The starting design was a nanobody (VHH) that sat against a largely helical face of its target, the 50S ribosomal protein L38E from Thermoproteota. Nothing was measured in a lab: the structures and outcomes are all computer predictions.

Target: MPKEVKTVEEFLEAAKRASECRVKKSYVYVKTENGVEKRPILKVKARTRRYLYTLKFEDYEKGLEFAKQLKDMVAKGEVCGGNLVVLDKDVEQQLS

Starting design: EVQLVESGGGLVQAGGSLRLSCVASGIIPTYSRMAWYRQPPGNERDWVATILLFFTDYADSVKGRFTVSRDNAKNTLYLQMNSLEPEDTATYYCWDKESNIWGQGTLVTVSS

In silico complex, binder last:
């Protein structure tokens, strides 16, 4: 079941118990003086048995910075059962 | 078992700077929240600064003057203290949330 968390610390508590984590680019629509604009956001997800815990970064660049740290923690085996899936090719390149 | 050892304290004149270090003897996970606290003479231990990954936060009294940072490769937490005031005189302690371990403290004395 999907479940939103509000903070990095909440996400990391879920990630410690997760079997896999995922990084997904998404979009929100915002009203500007030039009409409606499509703005990228980044979601990180932690798959536990019951829930898919999701933390949303409305600041895409801050999301990328966190995702780089998440990749490092996954590589060290600290979280996500050592498994990370990046669901977007452009995001994968930005994390390289 | 994790042990934390602070260093870098000493006597400094007002307006001066010091850099405190807190070296861990055991593994502290990358995701662990760490913090600096201080205990002024005759007073309670007060929170100073916190770091979790690249996220930092500061007590209002030190904001803009102090900078917390962490070097995971060296297993060390730092506190850069600039524009020191006599009111910053205290024993400074580092703390690791995952282990709930405190260091022994390092004394900072700021003279007029």
């Amino acid at each position: 079941m999907p479940k939103e968390v509000k903070t990095v610390e909440e996400f990391l508590e879920a990630a410690k118990r997760a079997s896999e984590c995922r990084v997904k680019k998404s979009y929100v629509y915002v009203k500007t003086e030039n009409g409606v604009e499509k703005r990228p956001i980044l979601k990180v997800k932690a798959r536990t048995r019951r829930y898919l815990y999701t933390l949303k970064f409305e600041d895409y660049e801050k999301g990328l910075e966190f995702a780089k740290q998440l990749k490092d923690m996954v590589a060290k085996g600290e979280v996500c059962g050592g498994n990370l899936v990046v669901l977007d090719k452009d995001v994968e390149q930005q994390l390289s | 078992e994790v042990q934390l050892v602070e260093s870098g304290g000493g006597l400094v004149q007002a307006g001066g700077s010091l850099r405190l270090s807190c070296v861990a003897s055991g593994i502290i996970p990358t995701y662990s929240r760490m913090a600096w606290y201080r205990q002024p003479p005759g007073n309670e231990r007060d929170w100073v600064a916190t770091i979790l990954l690249f996220f930092t936060d500061y007590a209002d009294s030190v904001k803009g003057r102090f900078t917390v940072s962490r070097d995971n490769a060296k297993n060390t937490l730092y506190l850069q203290m600039n524009s020191l005031e006599p009111e910053d005189t205290a024993t400074y302690y580092c703390w690791d949330k995952e282990s709930n371990i405190w260091g022994q403290g390092t004394l900072v004395t700021v003279s007029s």

Numbering is sequential along each chain, with no antibody scheme. In the binder's CDR1, Thr30 and Tyr31 lay on the target's Met73 and the loop around Glu78. In CDR2, Leu52, Leu53, Phe54 and Phe55 formed a hydrophobic strip spanning two target helices, one carrying Val8, Glu9 and Leu12, the other Lys62, Glu65, Phe66 and Gln69. The binder's Arg33 and Lys97 made salt bridges to the target's Glu9, while Glu98 in CDR3 paired with the target's Lys16, close to its like-charged Glu13.

## Round 1: Arg33Lys

For the Arg33Lys variant, we'd expect stronger binding than for the starting design. The arginine in CDR1 had formed a salt bridge with the target's Glu9, and the lysine kept it. Its smaller charged group may have fitted better, but the contacts don't explain the gain. This variant became the reference, meaning the best design so far and the base for further replacements.

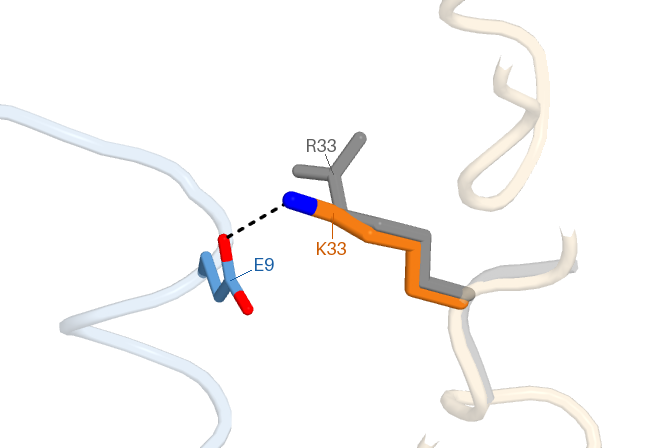
Arg33Lys beside the target's Glu9, with the old side chain in gray, the new one in orange and the target in blue. Dashes in these pictures mark polar contacts in a single prediction; the text follows the consensus of the predictions, so the two can differ.

## Round 2: Thr30Lys

After Thr30Lys, the binder was predicted to hold the target far more loosely than the reference did. Thr30 had rested on the target's Met73 and hydrogen-bonded to Lys76 and Glu78, engaging Glu78 through the backbone too. Lysine stayed on Met73 but traded those bonds for a hydrogen bond to the target's Gln69 and a salt bridge to Asp72. The binder's Lys33 also settled against the target's Glu9. These gains apparently could not replace the threonine's short-range bonds, and Thr30 stayed.

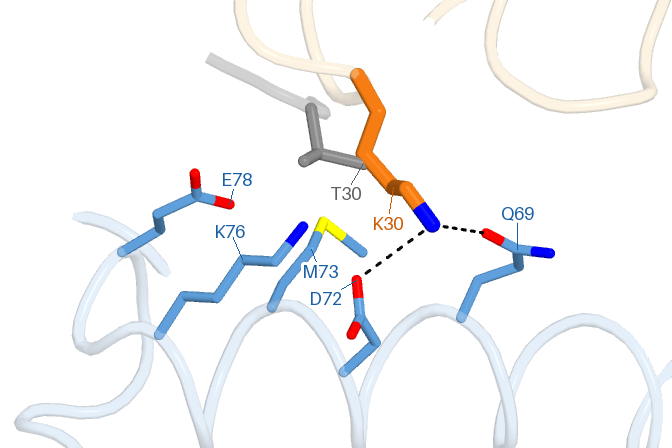
Thr30Lys with the target's Gln69, Asp72, Met73, Lys76 and Glu78.

## Round 3: Leu52Lys

The Leu52Lys variant was predicted to bind far less avidly than the reference. Leu52 in CDR2 had lain against the target's Glu9 and Leu12, whereas the variant could not be placed reliably on the target. Lysine can look attractive next to a glutamate, but it probably put a charge where nonpolar packing was needed. It was dropped.

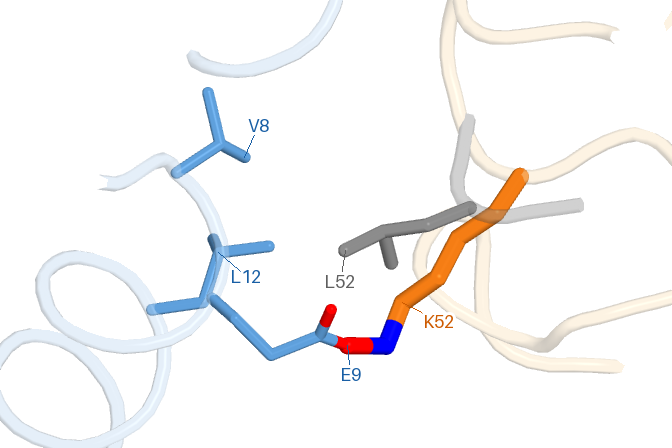
Leu52Lys near the target's Val8, Glu9 and Leu12.

## Round 4: Phe54Tyr

With Phe54Tyr, predicted affinity held about level. Both rings lay against the target's Glu65, Phe66 and Gln69, and the tyrosine added a hydrogen bond to the backbone of Phe66. A hydroxyl must give up bonds to water to make such a contact, which may be why it brought no clear benefit. The reference kept phenylalanine.

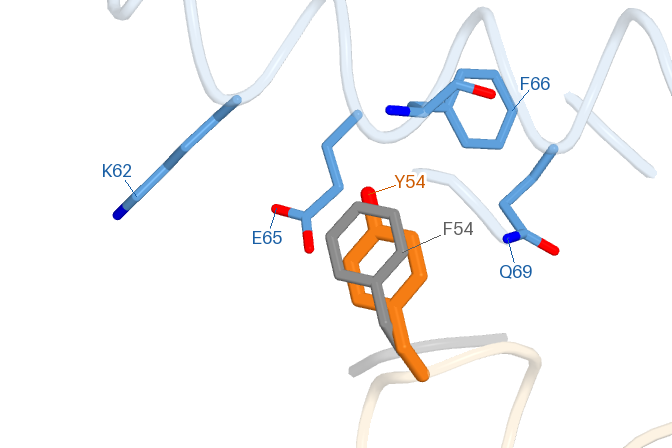
Phe54Tyr with the target's Lys62, Glu65, Phe66 and Gln69.

## Round 5: Thr30Tyr

For Thr30Tyr, we'd expect much weaker binding than the reference's. No trustworthy bound arrangement emerged, so the new contacts are unknown. Tyrosine has a hydroxyl too, but carries it at the end of a bulky ring, presumably too far out to reproduce threonine's bonds to the target's Lys76 and Glu78. The reference was unchanged.

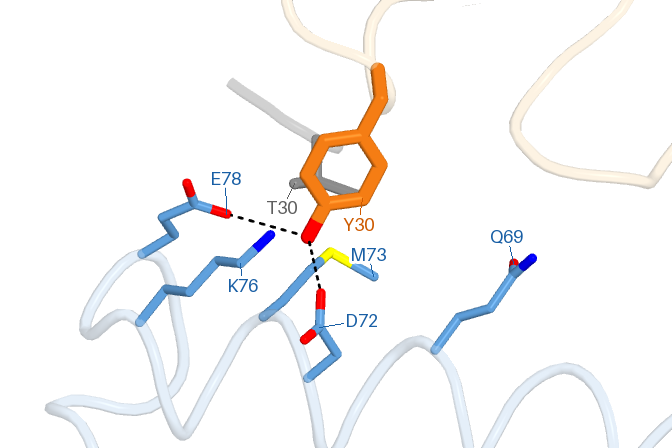
Thr30Tyr among the target's Gln69, Asp72, Met73, Lys76 and Glu78.

## Round 6: Pro29Ser

After Pro29Ser, the modelled grip on the target was far looser than the reference's. Pro29 had only grazed the target's Glu78, yet the serine variant had no dependable binding position. Direct contacts don't account for that. One possibility is that proline's restricted backbone held CDR1 in the shape that presented Thr30 and Tyr31. Proline was retained.

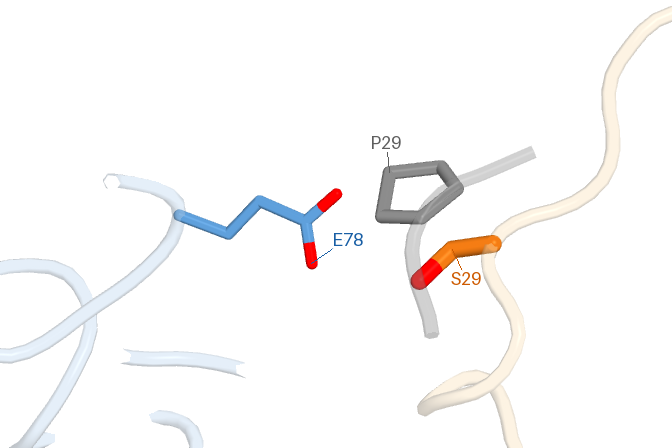
Pro29Ser near the target's Glu78.

## Round 7: Phe54Trp

The Phe54Trp variant was expected to bind less avidly than the reference. Tryptophan met the same target residues as phenylalanine, namely Glu65, Phe66 and Gln69, so its extra bulk reached nothing new. The larger ring may have fitted awkwardly, though the contacts show no cause for the loss. It was not kept.

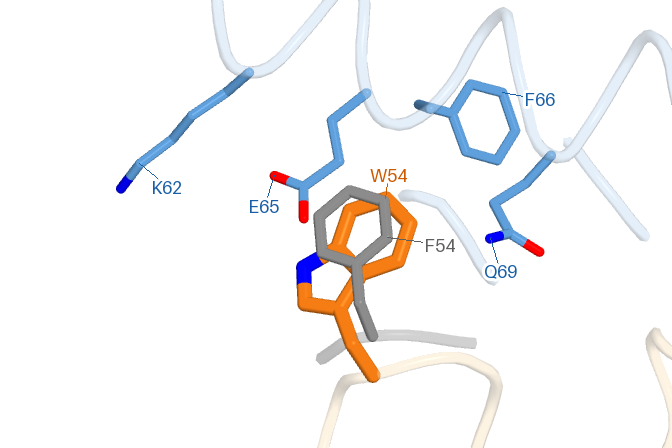
Phe54Trp with the target's Lys62, Glu65, Phe66 and Gln69.

## Round 8: Thr30Arg

As a result of Thr30Arg, computed affinity fell sharply. Arginine lay along the target's Asp72 and Met73 and made salt bridges to Asp72 and Glu78. However, the threonine's hydrogen bonds were gone, and the new positive charge sat close to the target's Lys76. As with lysine, ion pairs from a long, flexible side chain seemed a poor exchange, and the reference stood.

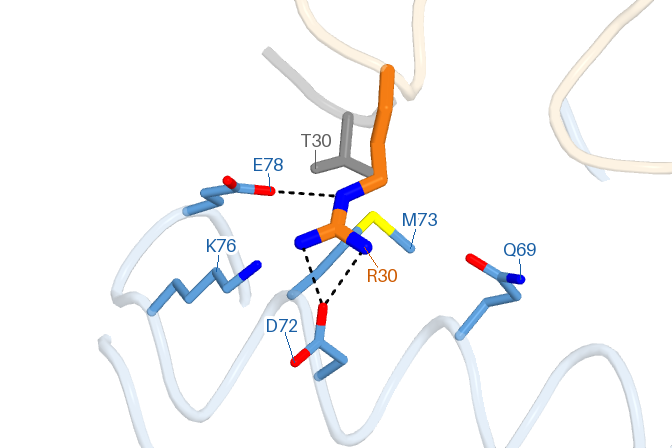
Thr30Arg with the target's Gln69, Asp72, Met73, Lys76 and Glu78.

## Round 9: Tyr31Glu

For Tyr31Glu, we'd expect binding far weaker than the reference's. Tyr31 had spanned the target's Leu12, Lys16, Met73, Glu78 and Val79, touching both helices and the loop. With glutamate, the binder's placement became uncertain. Losing the ring probably removed much of that packing, and a negative charge near the target's Glu78 may have added repulsion. Tyrosine stayed.

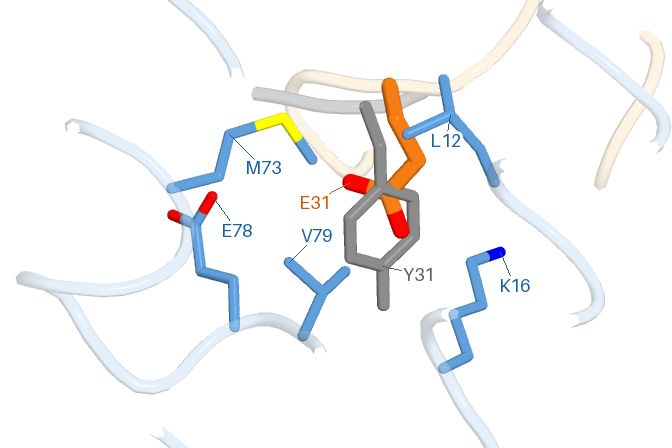
Tyr31Glu among the target's Leu12, Lys16, Met73, Glu78 and Val79.

## Round 10: Phe54Pro

After Phe54Pro, the binder was predicted to hold the target more tightly than the reference did. Though smaller, proline still met the target's Glu65, Phe66 and Gln69. The differences were in its neighbors: the binder's Phe55 gained packing against the target's Phe57 and Phe66, while Leu52 left the target's Leu12 and Leu53 left the target's Phe66 and Met73. Proline plausibly fixed CDR2 in a shape that seated Phe55 well enough to outweigh those losses. Arg33Lys + Phe54Pro became the reference.

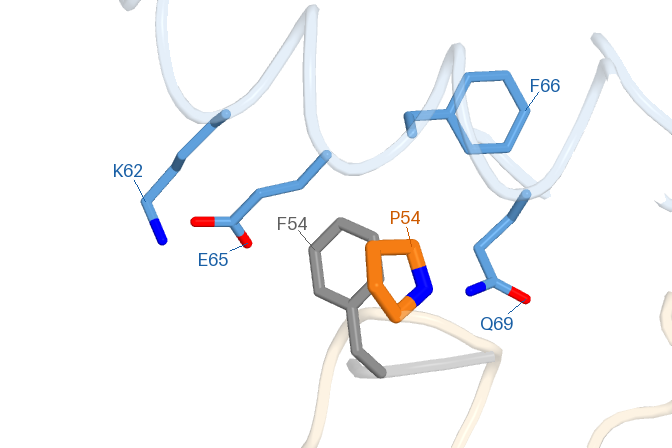
Phe54Pro with the target's Lys62, Glu65, Phe66 and Gln69.

## Round 11: Leu52Val

The Leu52Val variant was predicted to bind less avidly than the new reference. Leu52 now rested on the target's Val8 and Glu9, whereas valine only brushed Val8 and Leu12. Valine is still hydrophobic but a carbon shorter, so it seems to have lacked the reach. Leucine was kept.

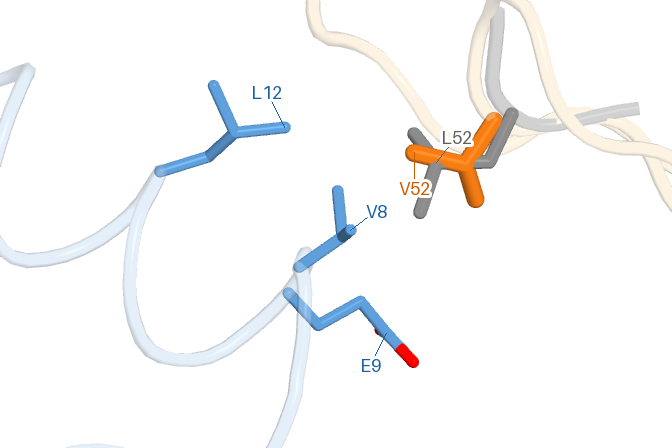
Leu52Val near the target's Val8, Glu9 and Leu12.

## Round 12: Pro54Lys

As a result of Pro54Lys, predicted affinity decreased. Lysine kept contact with the target's Gln69 but lost Glu65 and Phe66. The binder's Leu52 and Leu53 picked up the target's Leu12, and Leu53 regained Phe66. Meanwhile, the binder's Tyr31, Leu52 and Phe55 came away from the target's Met73, Val8 and Phe57, respectively. This suggested that the loop sat differently without proline, which remained in the reference.

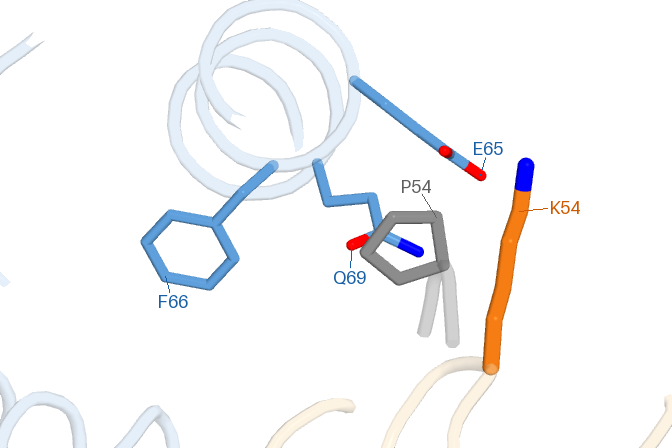
Pro54Lys beside the target's Glu65, Phe66 and Gln69.

## Round 13: Tyr31Gln

For Tyr31Gln, we'd expect much weaker binding than the reference's. The variant gave no convincing complex and was discarded. Glutamine is neutral, so charge alone is unlikely to explain the earlier glutamate result. Both lacked the broad ring that had packed between the target's Leu12 and Met73.

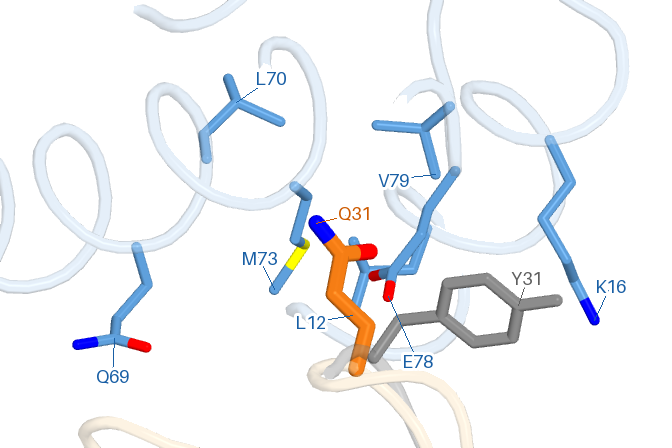
Tyr31Gln, laid onto the earlier design's pose, with target residues including Leu12, Lys16, Met73, Glu78 and Val79.

## Round 14: Pro54Arg

After Pro54Arg, the modelled hold on the target was far looser than the reference's. Arginine made a salt bridge to the target's Glu65 and touched Gln69, but left Phe66. The binder's Leu53 regained the target's Phe66 and Met73, while Leu52 lost the target's Val8 and Phe55 lost the target's Phe57 and Lys62. The ion pair apparently did not pay for the disturbed packing, so proline stayed.

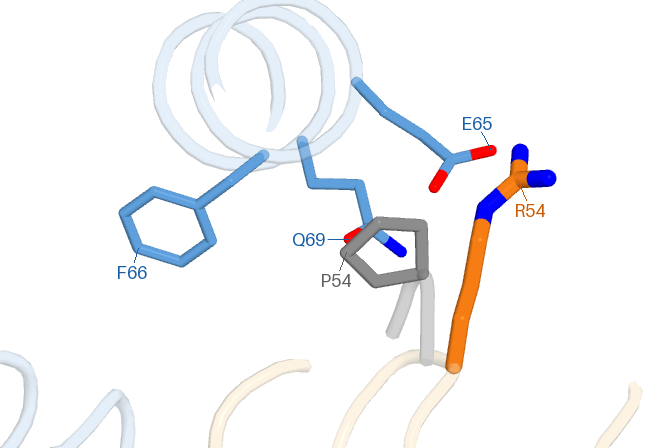
Pro54Arg beside the target's Glu65, Phe66 and Gln69.

## Round 15: Tyr31Phe

The Tyr31Phe variant was expected to bind far less avidly than the reference. Only the hydroxyl was removed, yet the binder could no longer be positioned with confidence, so a ring alone seemed insufficient. Tyr31 had shown packing, including on the target's Lys16 and Glu78, but no hydrogen bond, which leaves the hydroxyl's importance unexplained. The replacement was dropped.

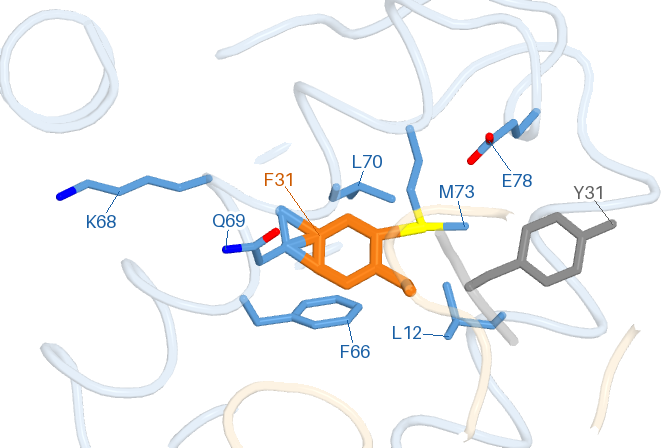
Tyr31Phe with target residues including Leu12, Phe66, Gln69, Met73 and Glu78.

## Round 16: Pro54Gly

As a result of Pro54Gly, computed affinity dropped steeply. Glycine made no lasting contact with the target. The binder's Leu53 gained packing on the target's Leu12 and Phe66 and a backbone hydrogen bond to Gln69, but Leu52 lost the target's Val8, and Phe55 again lost the target's Phe57 and Lys62. Glycine probably cost both proline's contact surface and its stiffness, and it was not adopted.

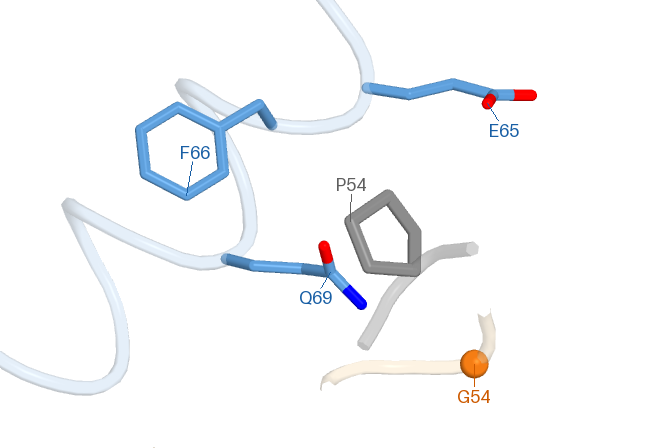
Pro54Gly with the target's Glu65, Phe66 and Gln69.

## Round 17: Thr30Tyr

For Thr30Tyr, this time alongside Pro54, we'd expect far weaker binding than the reference's. Once again there was no reliable bound structure. The change in CDR2 had left Thr30's bonds to the target's Lys76 and Glu78 intact, and seemingly made them no easier to spare. Threonine stayed.

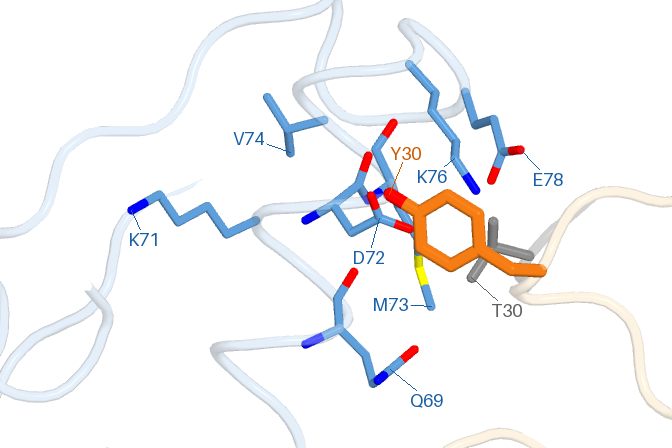
Thr30Tyr, laid onto the earlier design's pose, with target residues including Asp72, Met73, Lys76 and Glu78.

## Round 18: Pro54Val

After Pro54Val, the binder was predicted to hold on much more loosely than the reference. Valine touched the target's Gln69 and made a backbone hydrogen bond to it, but gave up Glu65 and Phe66. Its neighbors responded as they had to arginine: Leu53 recovered the target's Phe66 and Met73, while the target's Val8 lost Leu52 and its Phe57 and Lys62 lost Phe55. A small hydrophobic side chain was apparently no substitute for proline's backbone geometry, and the reference stood.

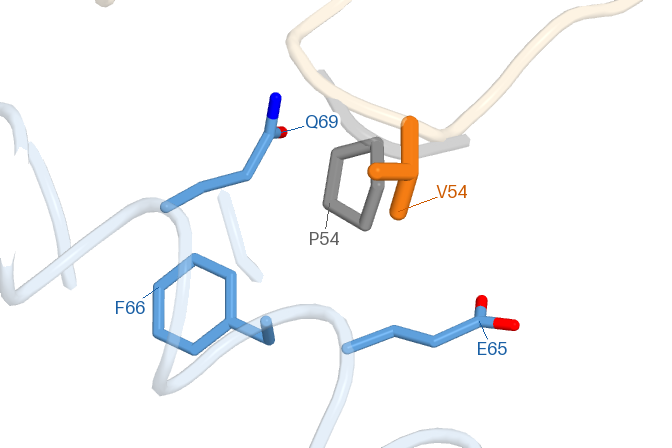
Pro54Val beside the target's Glu65, Phe66 and Gln69.

## Round 19: Phe55Tyr

The Phe55Tyr variant was predicted to bind less avidly than the reference. Phe55 had nestled among the target's Val8, Phe57, Lys62 and Phe66. Tyrosine hydrogen-bonded to the backbone of Lys62 but kept its packing only with Phe66. Satisfying the hydroxyl may have drawn the ring out of this mostly nonpolar site. Phenylalanine was retained.

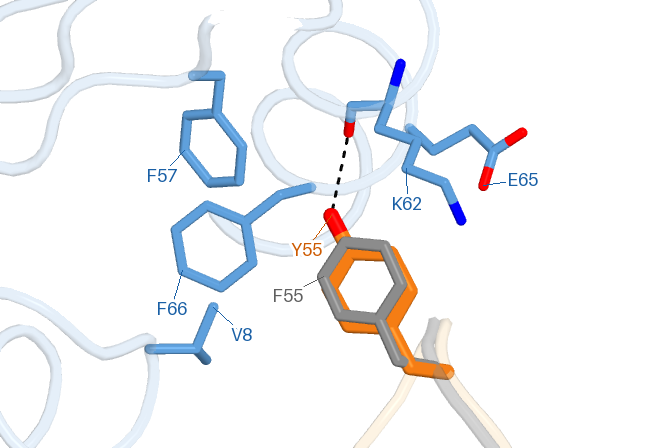
Phe55Tyr among the target's Val8, Phe57, Lys62, Glu65 and Phe66.

## What this target favors

The best design overall was Arg33Lys + Phe54Pro, which had a confidently modelled interface and was predicted to bind more strongly than the start.

Final design: EVQLVESGGGLVQAGGSLRLSCVASGIIPTYSKMAWYRQPPGNERDWVATILLPFTDYADSVKGRFTVSRDNAKNTLYLQMNSLEPEDTATYYCWDKESNIWGQGTLVTVSS

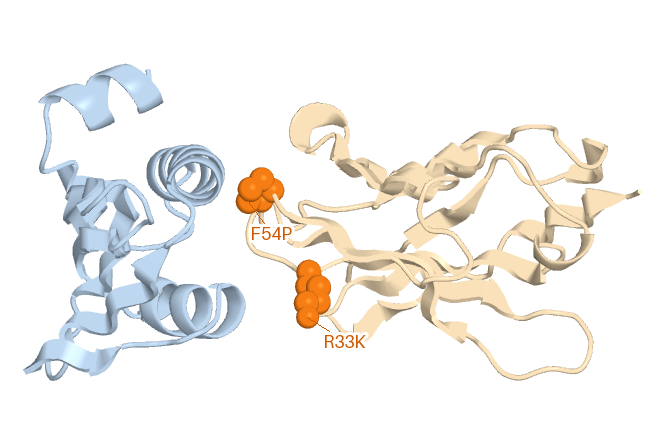
The whole final complex, with the target in pale blue, the binder in pale orange and the changed side chains, Lys33 and Pro54, as orange spheres.

In CDR1, the predictions favored Pro29, probably for loop shape, a small hydrogen-bonding Thr30 facing the target's Lys76 and Glu78, and Tyr31, with both ring and hydroxyl, on the target's patch around Leu12 and Met73. Lysine was preferred to arginine at binder position 33, where it joined Lys97 in pairing with the target's Glu9. The CDR3 salt bridges persisted, but their importance was not tested.

In CDR2, they favored leucine's nonpolar reach at 52, a rigid proline at 54, and phenylalanine at 55, seated against the target's Val8, Phe57, Lys62 and Phe66. Every replacement of Pro54 cost Phe55 its contact with the target's Phe57, and the most damaging ones cost it Lys62 as well.

The predictions argued against long or bulky side chains at binder position 30, losing the tyrosine at 31, a charged or shorter residue at 52, a hydroxyl at 55, and giving up either proline. On this surface, a new salt bridge or hydrogen bond did not make up for disturbing the close fit already there.